Target, immunity protein YezG from Bacillus spizizenii: MDTPKMGDLYQRIANQINEMIPSEWENVYLYAEILDDSSEVYFYFNIPGKNEFLYSHNIPEHFNVSEDIYDDLLIELQESFEELREEYEKNNPETWTNLTLKLDRTGQFSIDYNYEDVIASELNGSQRKAVWVYKNLGLMPKRKTVRDFLEDYIKTNEGKI

Starting minibinder: MKLLTREEFKKLSIEERKAYLREYLKEKGKSEEDIKYVIKEAKGLRASSDYLFKFVERALDEN

The predicted pose of the binder on its target:
Amino acid sequence: MDTPKMGDLYQRIANQINEMIPSEWENVYLYAEILDDSSEVYFYFNIPGKNEFLYSHNIPEHFNVSEDIYDDLLIELQESFEELREEYEKNNPETWTNLTLKLDRTGQFSIDYNYEDVIASELNGSQRKAVWVYKNLGLMPKRKTVRDFLEDYIKTNEGKI
Amino acid sequence: MKLLTREEFKKLSIEERKAYLREYLKEKGKSEEDIKYVIKEAKGLRASSDYLFKFVERALDEN
Repeated sequence: MDTPKMGDLYQRIANQINEMIPSEWENVYLYAEILDDSSEVYFYFNIPGKNEFLYSHNIPEHFNVSEDIYDDLLIELQESFEELREEYEKNNPETWTNLTLKLDRTGQFSIDYNYEDVIASELNGSQRKAVWVYKNLGLMPKRKTVRDFLEDYIKTNEGKI
Repeated sequence: MKLLTREEFKKLSIEERKAYLREYLKEKGKSEEDIKYVIKEAKGLRASSDYLFKFVERALDEN
């Protein structure tokens, strides 16, 4: 059940994402993984009229924007997701470990919570990221070892993707 | 190098976090290419040193 605080957090998160992207954008796909001792957030976005998705952590290099400013904004975004998880726990006996957030330029968004025990997962963090990026965006990782893993994963488990 | 709790790590500035990660990666003999890659992938990651080191190993596919 969403609380008023969660609704405020969703709006703050959407505003924070918009502030972090230094260009017009059409769609954002965001991954957040919040655990007891770690927080990780990244996203991909596209520019209107273009199908190419850009990786959030390439923003400083790609747009020639201050890395320090970007990193500060990213930390603030992570803190918002930490607050979201904390608020969620107040009203739920079990809480999520990661989520997928989709946001479009009209402000419409969806959040899909995932409860998998990522620490006990057979996949490491790089493998989980590769699967997530592929399932959501159809993109392949650049590093050979992770790309080879993903190619085998697709053939074995999701050959119709 | 000193092991940090998550709360201690959160108190570091962004540059201090990068320096801490670089020190770890250099002690492990990683190439400059690998260091640059991991620093980018770990942007904004805030965790205990134990989790951070596991993250680094996974990102480089060393375990």

All structures and binding changes described here were predicted by computer, not measured.

## Variant 1: p.Lys43Thr

Predicted affinity held steady with p.Lys43Thr in binder helix 3, and the starting design remained the current lead. Lysine had rested against target His57 and Tyr70 and formed salt bridges with Glu67 and Asp71; threonine kept only the His57 contact. New salt bridges from binder Lys10 and Arg17 may have offset the loss.

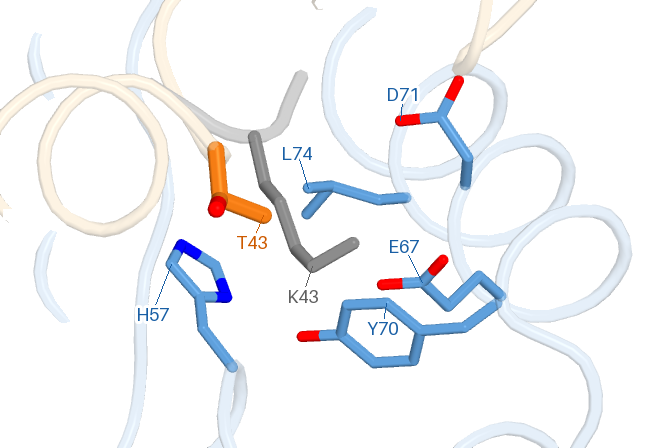
Binder p.Lys43Thr, old side chain in gray and new in orange, with target His57, Glu67, Tyr70 and Asp71 in blue. Each close-up shows one of several predicted models, with close polar atoms joined by dashes; a bond that most other predictions lack is treated as absent in the text.

## Variant 2: p.Glu41Met and p.Ser48Arg

Combining p.Glu41Met in helix 3 with p.Ser48Arg in a loop made predicted affinity fall. Binder Glu41 had bonded to target Tyr55 and Lys129, and binder Ser48 to target Asp37. The variant could not be placed reliably on the target, so its contacts were unknown, and neither substitution could be singled out.

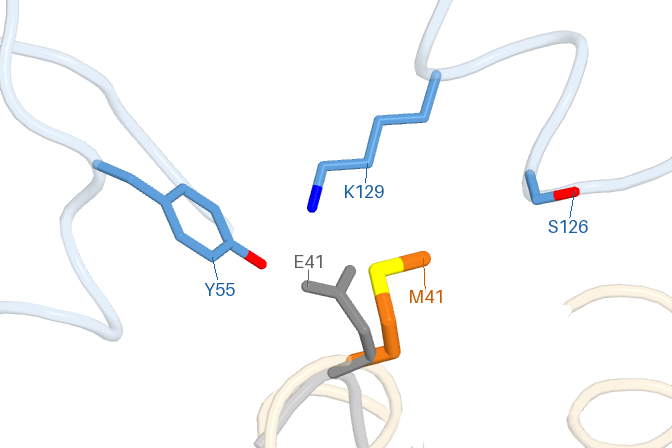
Binder p.Glu41Met with target Tyr55, Ser126 and Lys129.

## Variant 3: p.Arg17Trp

With p.Arg17Trp in helix 2, predicted affinity fell slightly. Arginine had only grazed target Ile75, and tryptophan found no lasting partner despite its large ring. Losing a positive charge near an acidic target helix may have contributed, as may the lost hydrogen bond between binder Glu41 and target Tyr55.

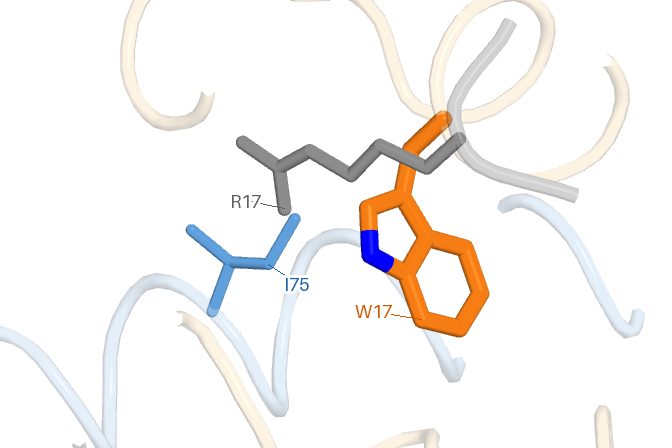
Binder p.Arg17Trp with target Ile75.

## Variant 4: p.Glu41Asp and p.Arg46Met

Predicted affinity fell when p.Glu41Asp was paired with p.Arg46Met in the binder's strand. No dependable arrangement of the complex emerged. Methionine could not reproduce arginine's salt bridges with target Glu79 and Glu82, and the shorter aspartate may have struggled to reach target Tyr55 and Lys129, but their effects were not separable.

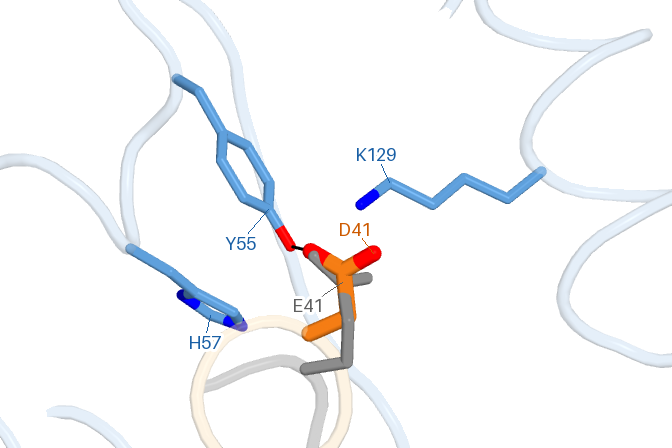
Binder p.Glu41Asp with target Tyr55, His57 and Lys129.

## Variant 5: p.Arg6Tyr and p.Ile14Gln

The substitutions p.Arg6Tyr in helix 1 and p.Ile14Gln in helix 2 raised predicted affinity, and this variant became the current lead. Tyrosine lay along target Asp36, Asp37 and Ser38, kept a hydrogen bond to Ser39, and replaced arginine's salt bridge to Glu82 with a hydrogen bond. Glutamine retained isoleucine's contact with target Asp71 and added a hydrogen bond to Asp72. An amide plausibly suited that acidic surface better than a hydrocarbon, though either substitution could have produced the gain.

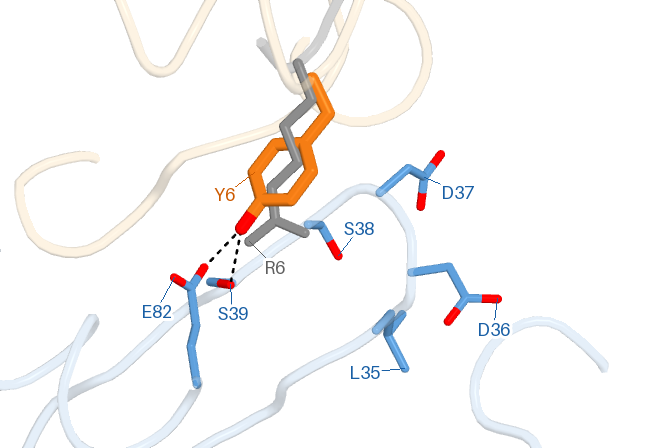
Binder p.Arg6Tyr with target Asp36, Asp37, Ser38, Ser39 and Glu82.

## Variant 6: p.Gly44Thr

A large fall in predicted affinity followed p.Gly44Thr, in the loop after helix 3. Glycine's backbone had hydrogen-bonded to the backbone of target Val41. Threonine still bonded to that residue and touched target Leu74, but the backbone pairing vanished, as did the salt bridge from binder Lys40 to target Glu61. A side chain branching so near the backbone may have fitted this close approach poorly.

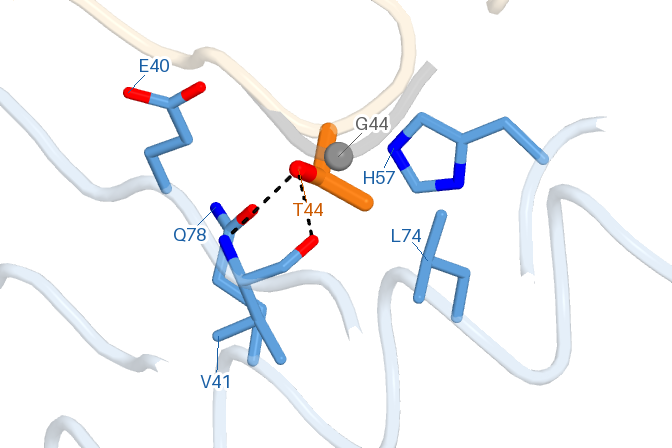
Binder p.Gly44Thr with target Val41, Leu74 and Gln78.

## Variant 7: p.Lys18Asn and p.Tyr51Met

Together, p.Lys18Asn in helix 2 and p.Tyr51Met in helix 4 lowered predicted affinity. Asparagine gave up lysine's salt bridges with target Glu67 and Asp71. Methionine settled against target Asp37, Ser38 and Ile119 but lacked tyrosine's hydrogen bond to Glu33. The added packing apparently did not repay the polar losses at one or both sites.

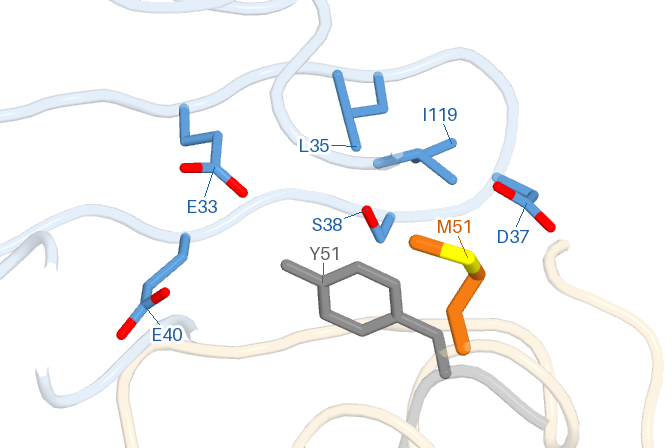
Binder p.Tyr51Met with target Glu33, Asp37, Ser38 and Ile119.

## Variant 8: p.Gly44Tyr

The loop substitution p.Gly44Tyr left predicted affinity about level, so the current lead kept glycine. Tyrosine lost the backbone pairing with target Val41 but lay against His57, Tyr70, Asp71 and Leu74. The binder shifted, and its Gln14 lost contacts with target Asp71 and Asp72. A large residue could thus be accommodated, with the ring's packing perhaps just covering the cost of moving.

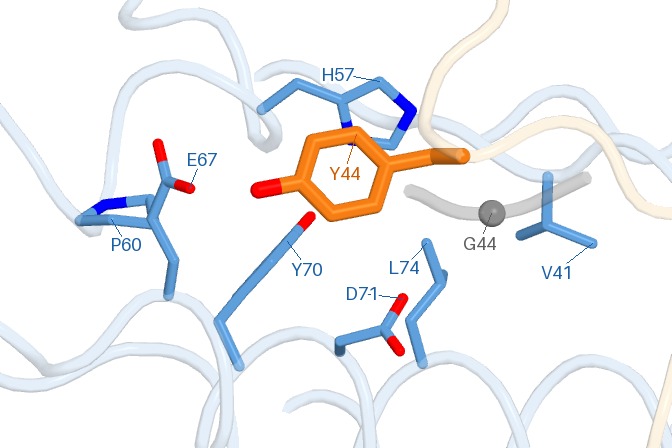
Binder p.Gly44Tyr with target Val41, His57, Tyr70, Asp71 and Leu74.

## Variant 9: p.Gln14Ala and p.Tyr51Asn

Predicted affinity fell with p.Gln14Ala and p.Tyr51Asn. Alanine, short and unable to form side-chain hydrogen bonds, merely brushed target Asp71 and Asp72. Asparagine stayed against target Ser38 but bonded to Asp37 instead of Glu33. Both variants that removed binder Tyr51 had lost ground, although each carried a second substitution that could have been responsible.

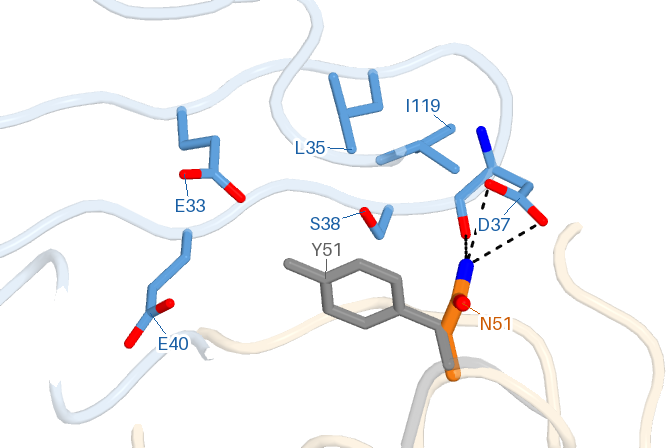
Binder p.Tyr51Asn with target Glu33, Asp37 and Ser38.

## Variant 10: p.Lys43Met and p.Gly44Arg

The adjacent substitutions p.Lys43Met and p.Gly44Arg made predicted affinity fall sharply. The binder's placement became too uncertain to assign contacts. Methionine removed the charge that had paired with target Glu67 and Asp71, while arginine added a long side chain where glycine had met the backbone of target Val41. Either change, or their combination, could have disrupted the fit.

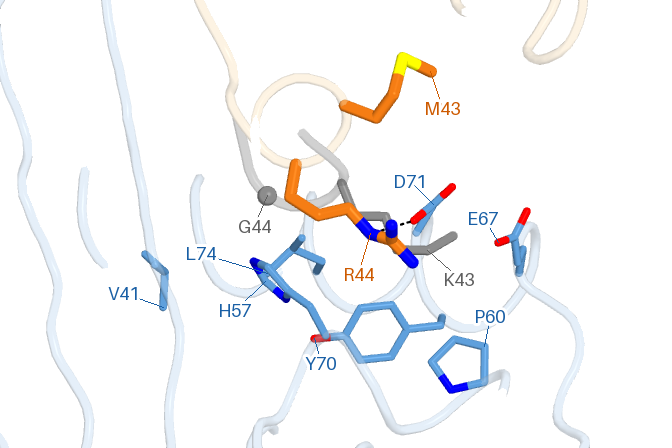
Binder p.Lys43Met and p.Gly44Arg with target Val41, His57, Glu67 and Asp71.

## Variant 11: p.Arg58Glu

Reversing a charge in helix 4 with p.Arg58Glu brought a large rise in predicted affinity, and the variant took over as the current lead. Arginine had bonded through its backbone to target Ser126; glutamate rested on target Asn124 and hydrogen-bonded to the backbone of Gly125. In the starting design, the arginine had also sat near target Arg128. A negative charge probably suited this site, where a target helix began and carried basic residues, since the first turn of a helix offers free backbone NH groups.

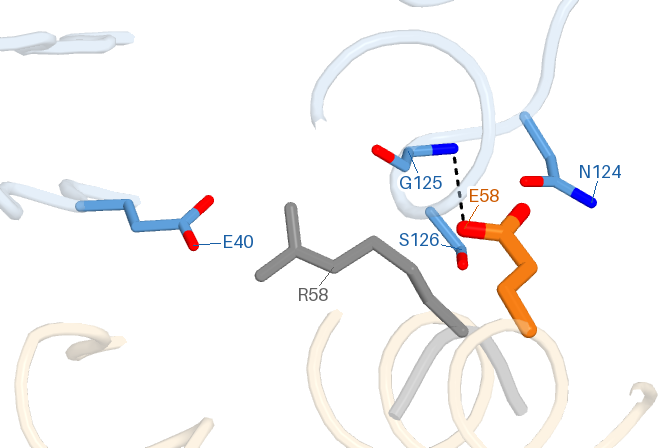
Binder p.Arg58Glu with target Asn124, Gly125 and Ser126.

## Variant 12: p.Phe55Arg and p.Asn63Arg

Predicted affinity rose slightly with p.Phe55Arg in helix 4 and p.Asn63Arg at the C-terminus, and both entered the current lead. Where phenylalanine had skimmed target Glu40, arginine formed salt bridges with Glu33 and Glu40, though it also neared the positive Arg128. Binder Arg63, unlike the unengaged asparagine, bonded through its backbone to target Thr145 and lay against the like-charged Arg143. Repulsion, along with lost contacts from binder Asp34 and Tyr37 to target Arg143, may have limited the pair's gain.

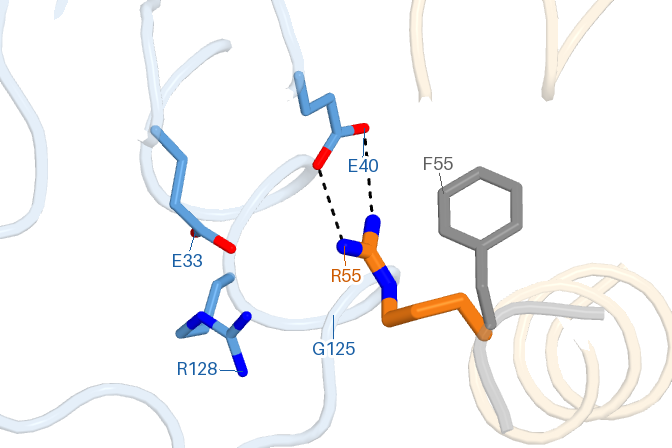
Binder p.Phe55Arg with target Glu33, Glu40, Gly125 and Arg128.

## Variant 13: p.Lys10Arg and p.Glu41Val

Pairing p.Lys10Arg in helix 1 with p.Glu41Val made little difference to predicted affinity, and neither was kept. Arginine preserved lysine's salt bridge with target Glu82. Valine lost glutamate's bonds to target Tyr55 and Lys129, suggesting that these were dispensable in this design, unless the arginine compensated.

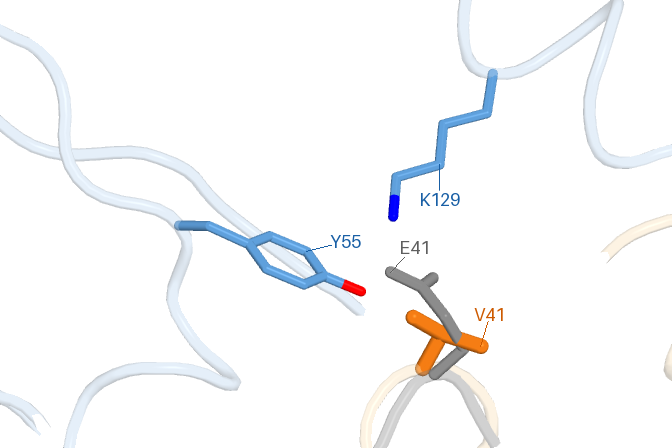
Binder p.Glu41Val with target Tyr55 and Lys129.

## Variant 14: p.Glu58Gln

On its own, p.Glu58Gln caused predicted affinity to fall. Glutamine made the same contacts as glutamate, with target Asn124 and the backbone of Gly125, so the contacts did not explain the result. Because the two side chains are similar in size, the comparison pointed to the negative charge itself as useful.

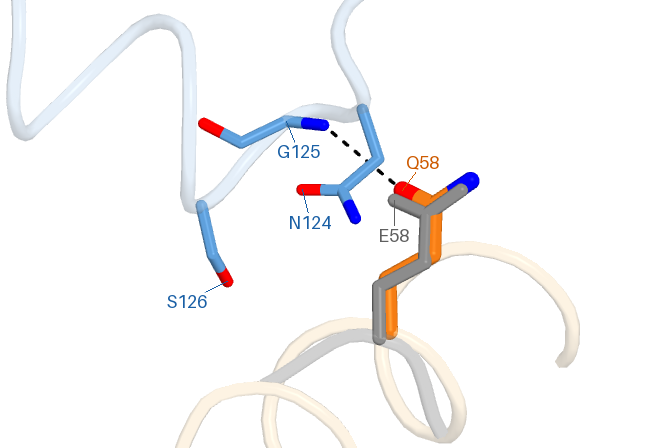
Binder p.Glu58Gln with target Asn124, Gly125 and Ser126.

## Variant 15: p.Ala59Ile

With p.Ala59Ile in helix 4, predicted affinity rose, making this variant the current lead. Isoleucine made only glancing contact with target Ser126, to which alanine's backbone had hydrogen-bonded. However, binder Glu58 and Glu62 gained hydrogen bonds to that serine, and binder Tyr37 returned to target Arg143, while salt bridges to target Glu33 and Glu61 were lost. The benefit was probably indirect, perhaps from a change in how the helix sat.

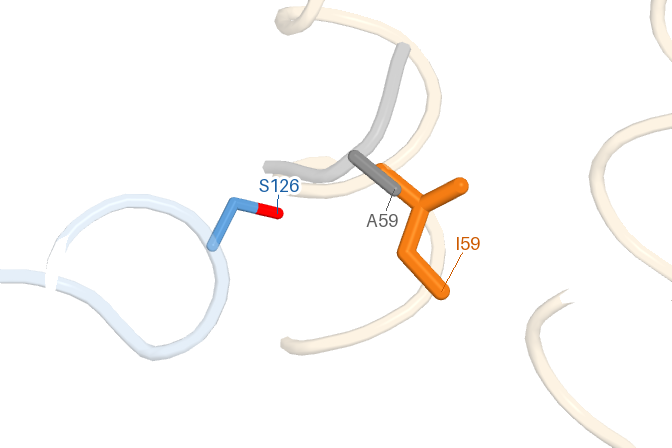
Binder p.Ala59Ile with target Ser126.

## Variant 16: p.Lys43Phe and p.Glu62Ser

Predicted affinity was essentially unchanged by p.Lys43Phe in helix 3 plus p.Glu62Ser in helix 4, and the current lead stood. Phenylalanine lost the salt bridges to target Glu67 and Asp71 but covered the same surface as lysine and reached Leu74. Serine kept only faint contact with target Ser126, Arg143, Thr145 and Val146, which glutamate had engaged closely. Aromatic packing may have balanced these losses.

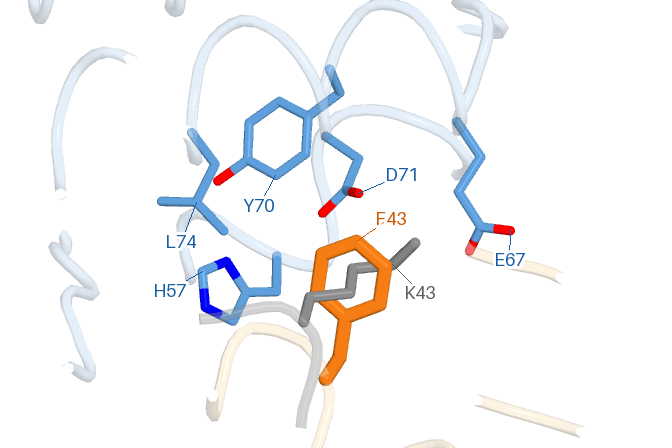
Binder p.Lys43Phe with target His57, Glu67, Tyr70, Asp71 and Leu74.

## Variant 17: p.Glu41Gln and p.Arg46Ser

The combination of p.Glu41Gln and p.Arg46Ser left predicted affinity roughly where it was and was not carried forward. Salt bridges to target Lys129 and Glu79 disappeared, but glutamine still bonded to target Tyr55, and serine kept both the backbone pairing with target Ser39 and a hydrogen bond to Gln78. Charge at these two positions appeared to matter little in this design.

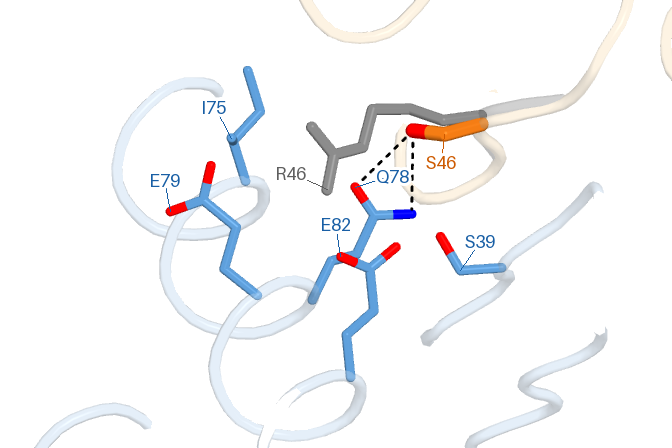
Binder p.Arg46Ser with target Ser39, Gln78 and Glu79.

## Variant 18: p.Glu41Met

Tried alone, p.Glu41Met scarcely moved predicted affinity, so glutamate stayed. Methionine leaned on target Tyr55 without the hydrogen bond or the salt bridge to Lys129. This cast suspicion on p.Ser48Arg in variant 2, although the intervening substitutions might have made the binder more tolerant of methionine.

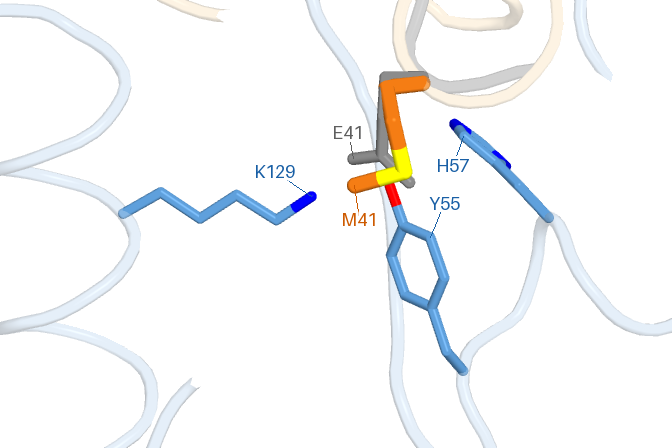
Binder p.Glu41Met with target Tyr55, His57 and Lys129.

## Variant 19: p.Tyr6Arg and p.Glu58Lys

Predicted affinity fell steeply with p.Tyr6Arg and p.Glu58Lys. Arginine remained well engaged with target Asp37, Ser38 and Ser39 and restored the salt bridge to Glu82. Lysine lost glutamate's hydrogen bonds to target Gly125 and Ser126 and hardly reached the surface. Variants 11 and 14 made the positive charge at binder position 58 the likelier cause, but this pair did not isolate it.

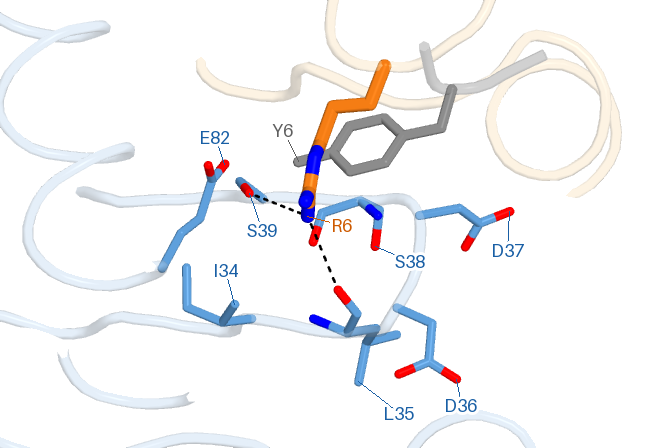
Binder p.Tyr6Arg with target Leu35, Asp37, Ser38, Ser39 and Glu82.

## The best design and what the predictions favored

Variant 15 was the best overall, with predicted affinity far above that of the starting design. It carried p.Arg6Tyr, p.Ile14Gln, p.Phe55Arg, p.Arg58Glu, p.Ala59Ile and p.Asn63Arg.

Final sequence: MKLLTYEEFKKLSQEERKAYLREYLKEKGKSEEDIKYVIKEAKGLRASSDYLFKRVEEILDER

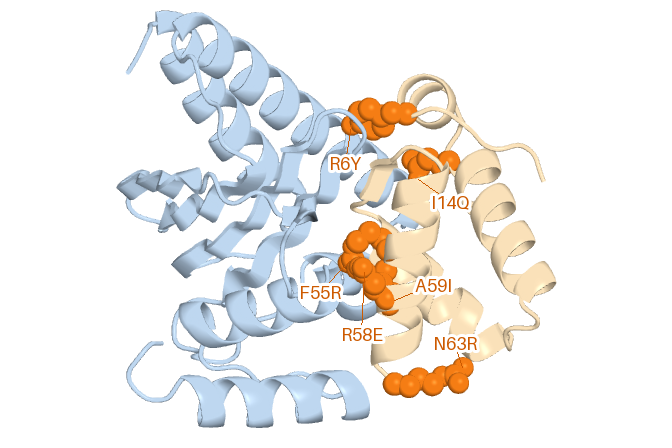
The whole final complex, with the target in pale blue, the binder in pale orange and side chains that differ from the start as orange spheres.

The predictions most clearly favored a negative charge at binder position 58, beside target Asn124, Gly125 and Ser126, where glutamate outperformed both glutamine and arginine. Isoleucine was preferred to alanine at binder position 59, apparently for indirect reasons.

Much of the remaining target surface was acidic, and the favored design met it with hydrogen-bond donors at binder Tyr6, Gln14 and Tyr51 and positive charges at binder Lys10, Lys18, Lys43 and Arg55. Most of these were changed only in pairs, so their individual worth remained uncertain. At the center, binder Gly44, Arg46 and Ser48 paired backbone to backbone with target Val41, Ser39 and Asp37, respectively. Glycine preserved that pairing at position 44, while tyrosine was tolerated without gain. Binder positions 41, 43 and 46 accepted some uncharged replacements, mostly in later designs.

The predictions argued against a positive or neutral amide side chain at binder position 58, threonine at 44 and, mildly, tryptophan at 17. They also disfavored removing binder Tyr51 together with Gln14 or Lys18, combining p.Lys43Met with p.Gly44Arg and, in the starting design, pairing p.Glu41Met with p.Ser48Arg or p.Glu41Asp with p.Arg46Met.